The target is a Colicin D immunity protein domain-containing protein from Streptomyces, possibly a single domain of it.

Target sequence: MNPRESLLKLIDVFLSGQDRSMQIVSQIEAVTIDYFLDSDVYEILSESVSLYRPGEGLPYMDEEEMAESLEEARRALVDDTGGSE

Starting binder sequence: MEKHKKIFATFEGKIEKTFKNMPKEKERAKKKLTETAKELLKSGEKDLVVFASKLNEAVALSVLLAKAENQ

Structure prediction before any mutation:
């Protein structure tokens, strides 16, 4: 499975509510750093994937803030092909 | 080492943008970012996720401090 498909699957696991643990977000972060470091996807996710600790309060992000970042990243992953599709 | 540099540059860029018109706060944040990166590299931290997380935490705390000072 290519990195884009892997990242989209991980994002959907979070957004669907199947798994919203710090462990799924850590996997998202690892894929993003390994394959998307020079992309708008990392720019969108860099803060949230590093600060996601639901229930901890500021400066950490909760589930809703994380979901907002992931929705934006998902759109960037889908729409990034607009110039080449 | 190249990925460490890119991760550092990402957060340095966020500091430049966030503190565009706040030169004292910008320099304090850059100093904290640099100190954090040096400590991680000196300690032998090899995990890029941990490296990114610690740098981002330094930036987030710098933002909170600046907000508290400007109230």
């Amino acid at each position: 499975m290519n990195p884009r498909e892997s990242l989209l699957k991980l994002i959907d696991v979070f957004l669907s509510g199947q798994d919203r643990s710090m462990q799924i977000v850590s996997q998202i972060e690892a894929v993003t750093i390994d394959y998307f470091l020079d992309s708008d996807v990392y720019e969108i996710l860099s803060e949230s994937v590093s600060l996601y600790r639901p229930g901890e309060g500021l400066p950490y992000m909760d589930e809703e803030e994380m979901a907002e970042s992931l929705e934006e990243a998902r759109r960037a992953l889908v729409d990034d092909t607009g110039g080449s599709e | 080492m190249e990925k460490h540099k890119k991760i550092f540059a990402t957060f340095e860029g966020k500091i430049e943008k966030t503190f565009k018109n706040m030169p004292k706060e910008k320099e304090r944040a850059k100093k904290k970012l640099t100190e954090t990166a040096k400590e991680l590299l000196k300690s032998g931290e090899k995990d890029l996720v941990v490296f990114a997380s610690k740098l981002n935490e330094a930036v987030a705390l710098s933002v909170l401090l600046a907000k508290a000072e400007n109230q």

All structures and changes in binding described here are computed predictions, not experimental observations.

## Variant 1

What does I7Q + A52E do, when the binder's I7 (helix 1) rests on target L37 and its A52 (helix 3) grazes target E29, I33, Y42 and S50?

Result: The pair is predicted to be very harmful, and the start remains the running best. No reliable pose emerges. Repulsion from target E29 or loss of a nonpolar contact could be responsible.

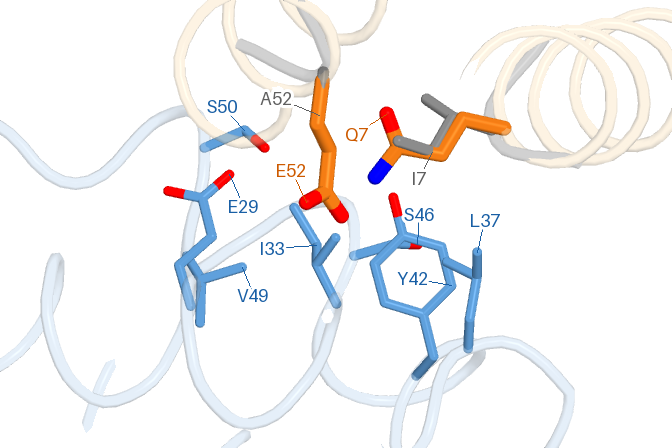
I7Q + A52E on the earlier pose near target E29, L37 and Y42, with old side chains gray, new ones orange and target residues blue. Dashes in these pictures mark polar contacts in a single prediction; the text goes by what most predictions agree on, which may be fewer bonds.

## Variant 2

In helix 1, binder F11 lies against target S46. How does F11Y fare?

Result: This change is predicted to be harmful, leaving the binder's placement uncertain. Tyrosine adds only a hydroxyl, which may be hard to accommodate here.

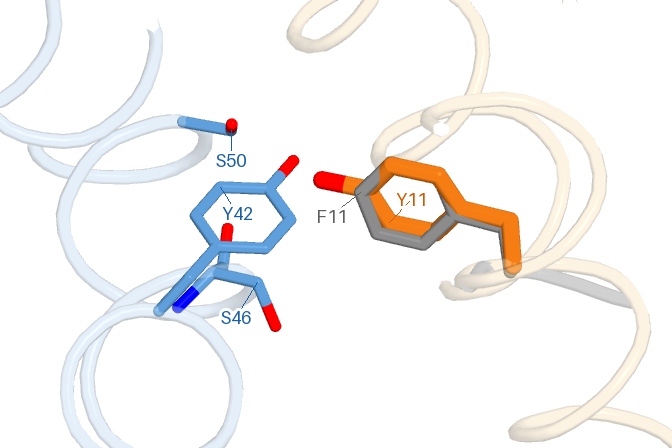
F11Y on the earlier pose, beside target Y42, S46 and S50.

## Variant 3

Binder K3 (helix 1) salt-bridges to target D34, hydrogen-bonds to its backbone and touches L37. Binder V49 (helix 3) meets target E29 and A30. What follows from K3L + V49R?

Result: Together they are predicted to be very harmful, with no dependable pose. Leucine cannot keep the salt bridge, though the bulky arginine may also contribute.

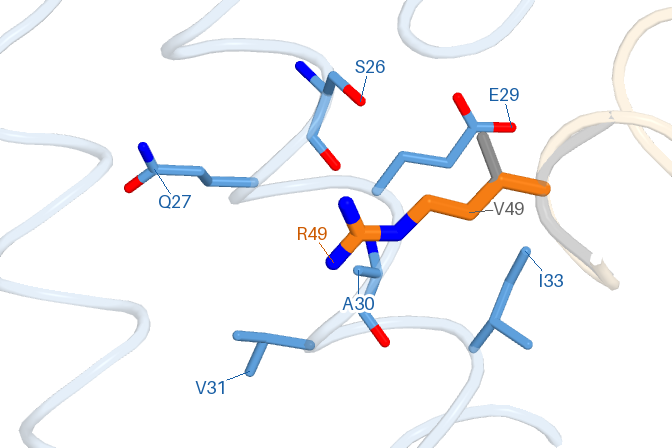
V49R on the earlier pose, near target S26, E29, A30 and I33.

## Variant 4

What about K3Y + L64F, which replaces the same lysine and a helix 3 leucine resting on target L58 and P59?

Result: The combination is predicted to be harmful. Without a trustworthy pose, the lost charge and poorly fitting rings both remain possible causes.

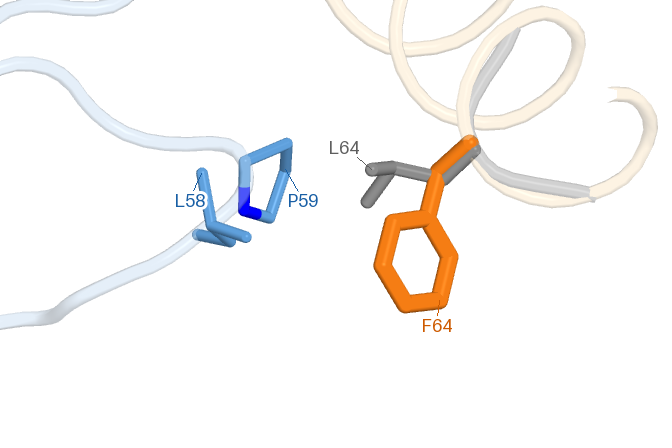
L64F on the earlier pose, beside target L58 and P59.

## Variant 5

Binder I7 touches target L37, while binder K14 (helix 1) salt-bridges to target E43, hydrogen-bonds to its backbone and S46, and touches E47. What does I7V + K14R do?

Result: Although conservative, the pair is predicted to be harmful. No reliable structure is available to explain why.

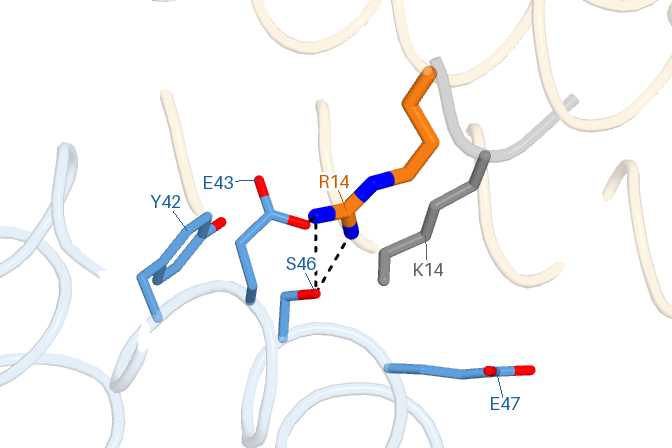
K14R with target Y42, E43, S46 and E47.

## Variant 6

Binder V49 sits against target E29 and A30, and binder A52 only skims the surface. How does V49Q + A52Q compare with the start?

Result: Predicted to be very helpful, it becomes the running best. Q49 keeps valine's contacts and hydrogen-bonds to target S26 and E29. Q52 hydrogen-bonds to target E29 and Y42 and lies against Y42 and S50. Elsewhere, binder A60 reaches target P59, binder I7 leaves target L37, and binder K14 and N56 lose bonds to the target backbone. Neutral amides probably suit this polar patch, though this variant cannot separate their contributions.

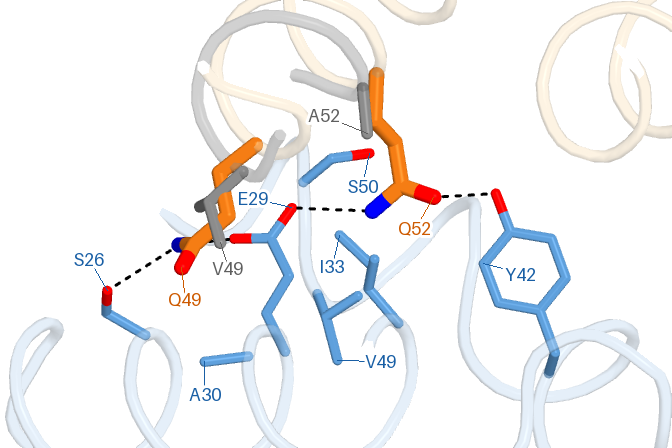
V49Q + A52Q with target S26, E29, A30, Y42 and S50.

## Variant 7

Binder K6 (helix 1) now touches target L37 and salt-bridges to E43, while binder Q49 bonds to target S26 and E29. What happens with K6R + Q49T?

Result: The variant is predicted to be harmful. R6 keeps lysine's contacts and adds a hydrogen bond to the L37 backbone, but T49 merely touches E29. Threonine is probably too short to reproduce glutamine's bonds.

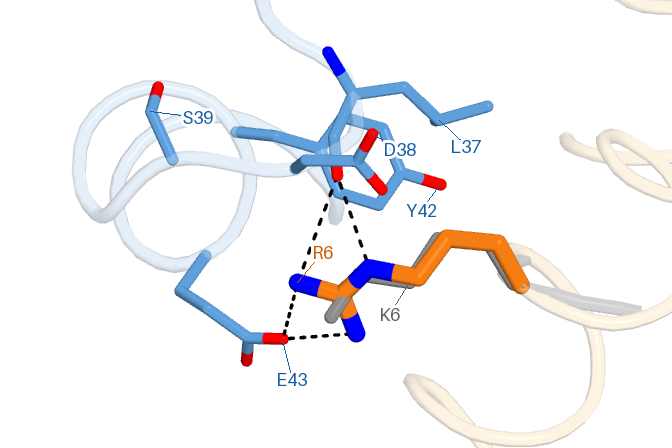
K6R with target L37, D38, Y42 and E43.

## Variant 8

Binder S53 in helix 3 just brushes target S50. What is the effect of S53T?

Result: The change is predicted to be helpful and joins the running best. T53 lightly touches target E29 and S50, and binder E57 now rests on target Y60. These contacts explain little, though the added methyl may help seat the helix.

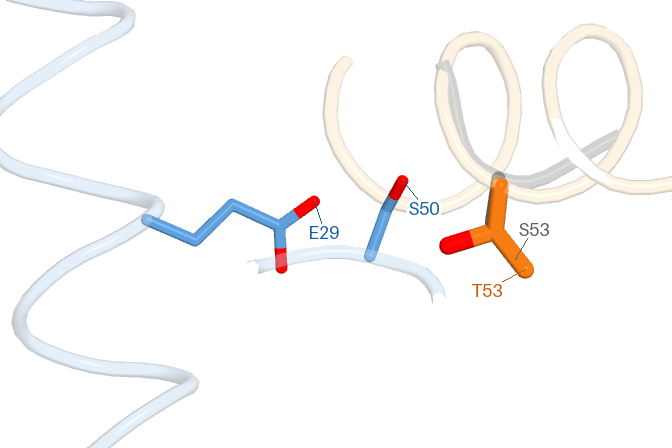
S53T with target E29 and S50.

## Variant 9

Binder L64 lies against the target's loop residues L58 and P59. How does L64Y fare?

Result: Tyrosine is predicted to be harmful. It loses P59 and scarcely reaches L58. Together with variant 4, this suggests that leucine fits the loop better than a rigid aromatic ring does at this position.

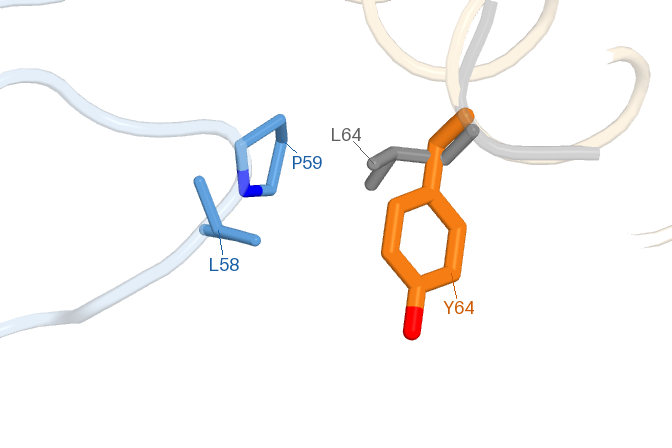
L64Y with target L58 and P59.

## Variant 10

Binder T53 makes only glancing contact with target E29 and S50. What does T53H do?

Result: It is predicted to be very harmful. Histidine presses against both residues and hydrogen-bonds to E29, and binder N56 and A60 gain contacts. However, binder K3 loses its salt bridge to target D34, F11 its contact with target S46, and Q49 its bond to target S26. The larger ring probably shifts the binder, trading local gains for losses across the interface.

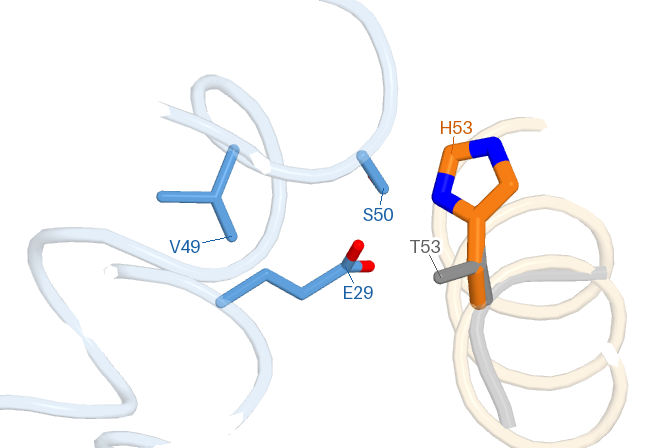
T53H near target E29, V49 and S50, with the old binder laid onto the new pose.

## Variant 11

Binder K6 touches target L37, and binder Q49 hydrogen-bonds to target S26 and E29. What comes of K6H + Q49L?

Result: These changes are predicted to be very harmful together. H6 adds a bond to the L37 backbone and contacts with target D38 and Y42. L49 touches target E29, A30 and I33 without hydrogen bonds. As in variant 7, losing the amide is the likely cost.

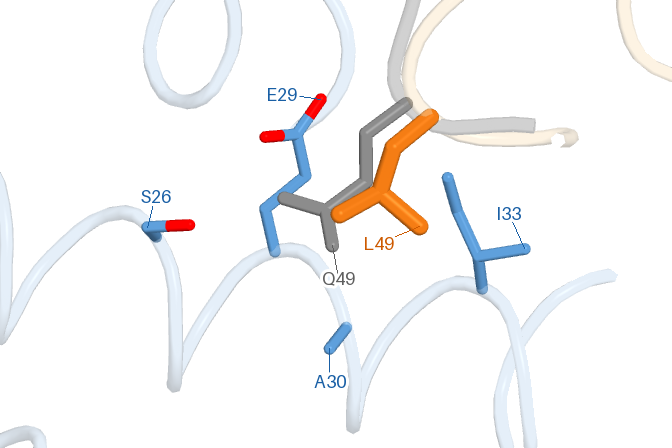
Q49L with target S26, E29, A30 and I33.

## Variant 12

In helix 3, binder N56 hydrogen-bonds to target S50 and the backbone of S46 and E47, and touches E47 and L51. Binder L61 rests on target P59. How does N56A + L61F fare?

Result: The pair is predicted to be helpful and gives the new running best. A56 keeps only the L51 contact, F61 lies on P59, and binder Q52 now hydrogen-bonds to target S50. Alanine favors helices and avoids the cost of burying a polar group, while aromatic rings stack well on proline. Either could explain the gain.

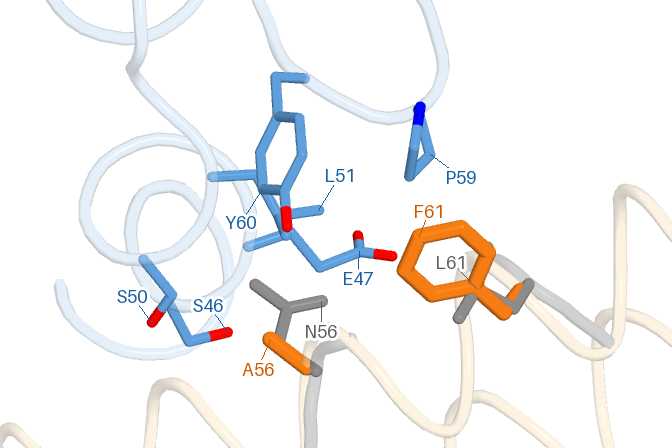
N56A + L61F with target S46, E47, S50, L51 and P59.

## Variant 13

Binder F11 contacts target S46 and E47, and binder Q49 still bonds to target S26 and E29. What does F11K + Q49V do?

Result: This variant is predicted to be very harmful and yields no reliable pose. Losing the ring's packing, the amide's bonds or both could account for it.

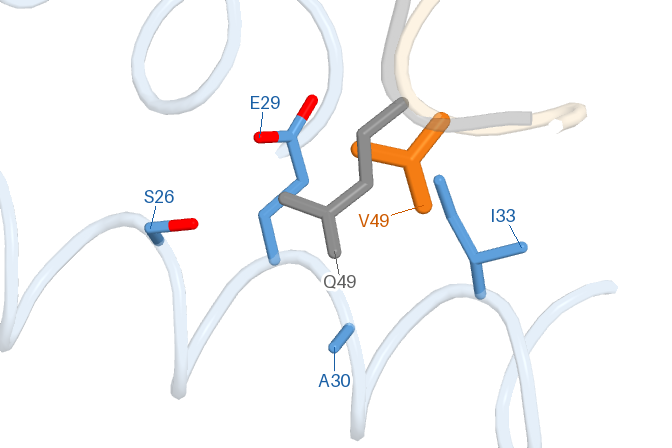
Q49V with target S26, E29, A30 and I33.

## Variant 14

Binder K3 pairs with target D34 and touches L37. Binder Q52 hydrogen-bonds to target E29, Y42 and S50 and touches I33. What follows from K3S + Q52M?

Result: The combination is predicted to be very harmful. S3 hardly reaches L37, M52 lies against target I33, Y42 and S46 without hydrogen bonds, and binder K14 loses its salt bridge to target E43. The missing D34 bridge may matter, consistent with variants 3 and 4, but methionine could also fit poorly.

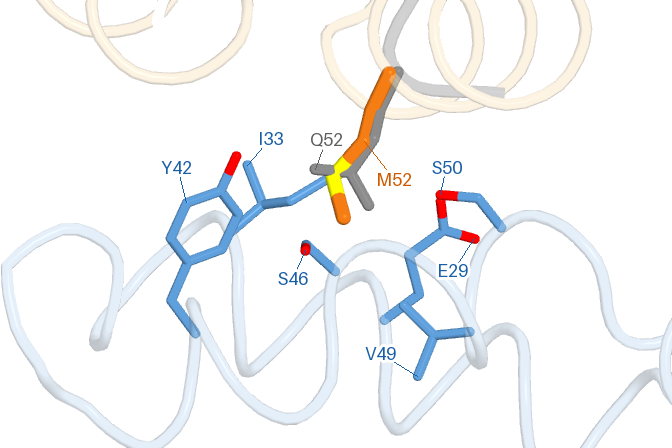
Q52M with target E29, I33, Y42, S46 and S50.

## Variant 15

Binder K6 touches target L37, while binder K14 salt-bridges to target E43 and E47 and hydrogen-bonds to S46 and the E43 backbone. How does K6R + K14I compare?

Result: The pair is predicted to be harmless, with no clear gain, so the running best stays. I14 retains only contact with E47, while R6 adds a salt bridge to target D38. Either that bridge compensates, or K14's exposed polar contacts contribute little.

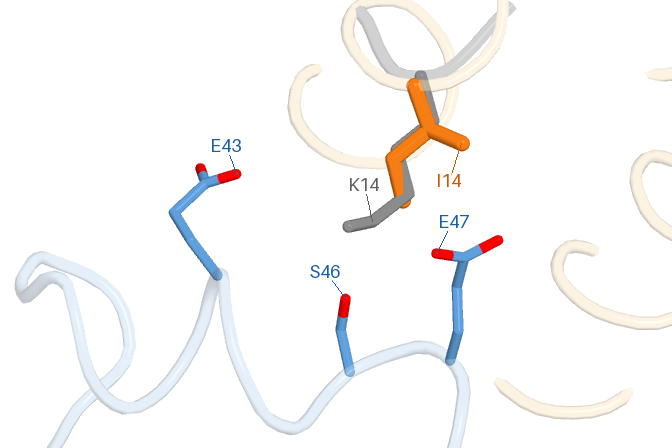
K14I with target E43, S46 and E47.

## Variant 16

Binder M22 sits in a loop with no lasting target contact, and binder Q52 bonds to target E29, Y42 and S50. What does M22S + Q52A do?

Result: Roughly level with the running best, this variant is predicted to be harmless but is not carried forward. A52 only grazes the target. Binder K3 gains a bond to the target D34 backbone, binder I7 meets target L37 and Y42, and binder K14 loses its bond to target S46. Glutamine at 52 appears dispensable here, suggesting that Q49 may have mattered more in variant 6.

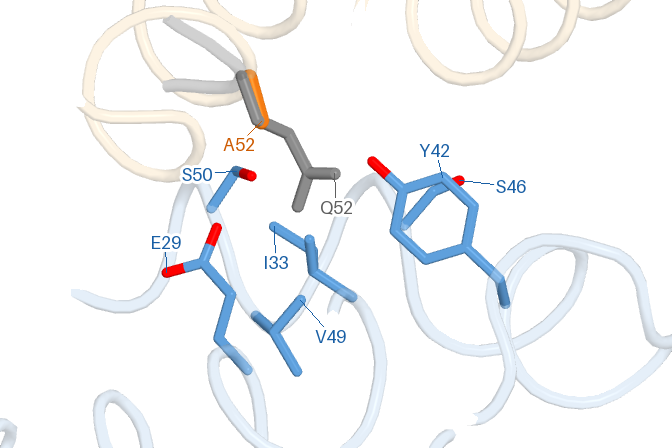
Q52A with target E29, I33, Y42 and S50.

## What the predictions favor

The overall best is variant 12, carrying V49Q + A52Q + S53T + N56A + L61F. It has a confidently modelled interface and is predicted to bind far better than the start.

Final binder sequence: MEKHKKIFATFEGKIEKTFKNMPKEKERAKKKLTETAKELLKSGEKDLQVFQTKLAEAVAFSVLLAKAENQ

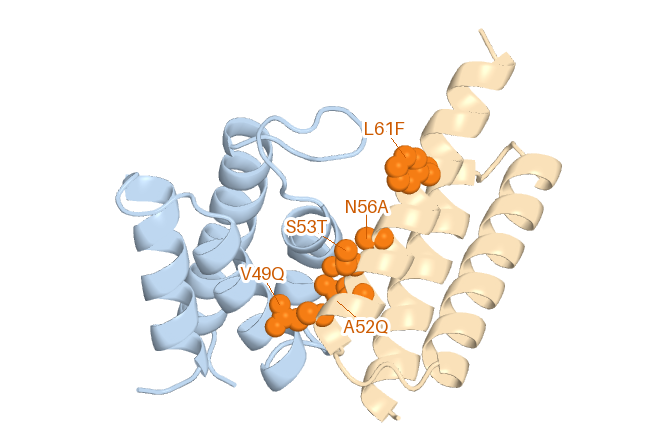
The final complex, with the target pale blue, the binder pale orange and side chains that differ from the start as orange spheres.

On binder helix 3, the predictions favor glutamine at 49 to hydrogen-bond with target S26 and E29, glutamine or alanine at 52, and a compact threonine at 53. Further along, they favor nonpolar residues: A56 and F61, tested together, against target L51 and P59, and L64 against target L58 and P59.

On helix 1, they favor lysine at 3 opposite target D34 and phenylalanine at 11 against target S46 and E47. Positions 6 and 14 appear more flexible. The preferences at 3, 49 and 52 are inferred from paired changes.

The clearest things to avoid are histidine at 53 and tyrosine at 11 or 64. The predictions also discourage replacing K3 or Q49, or placing an acid at 52 beside target E29.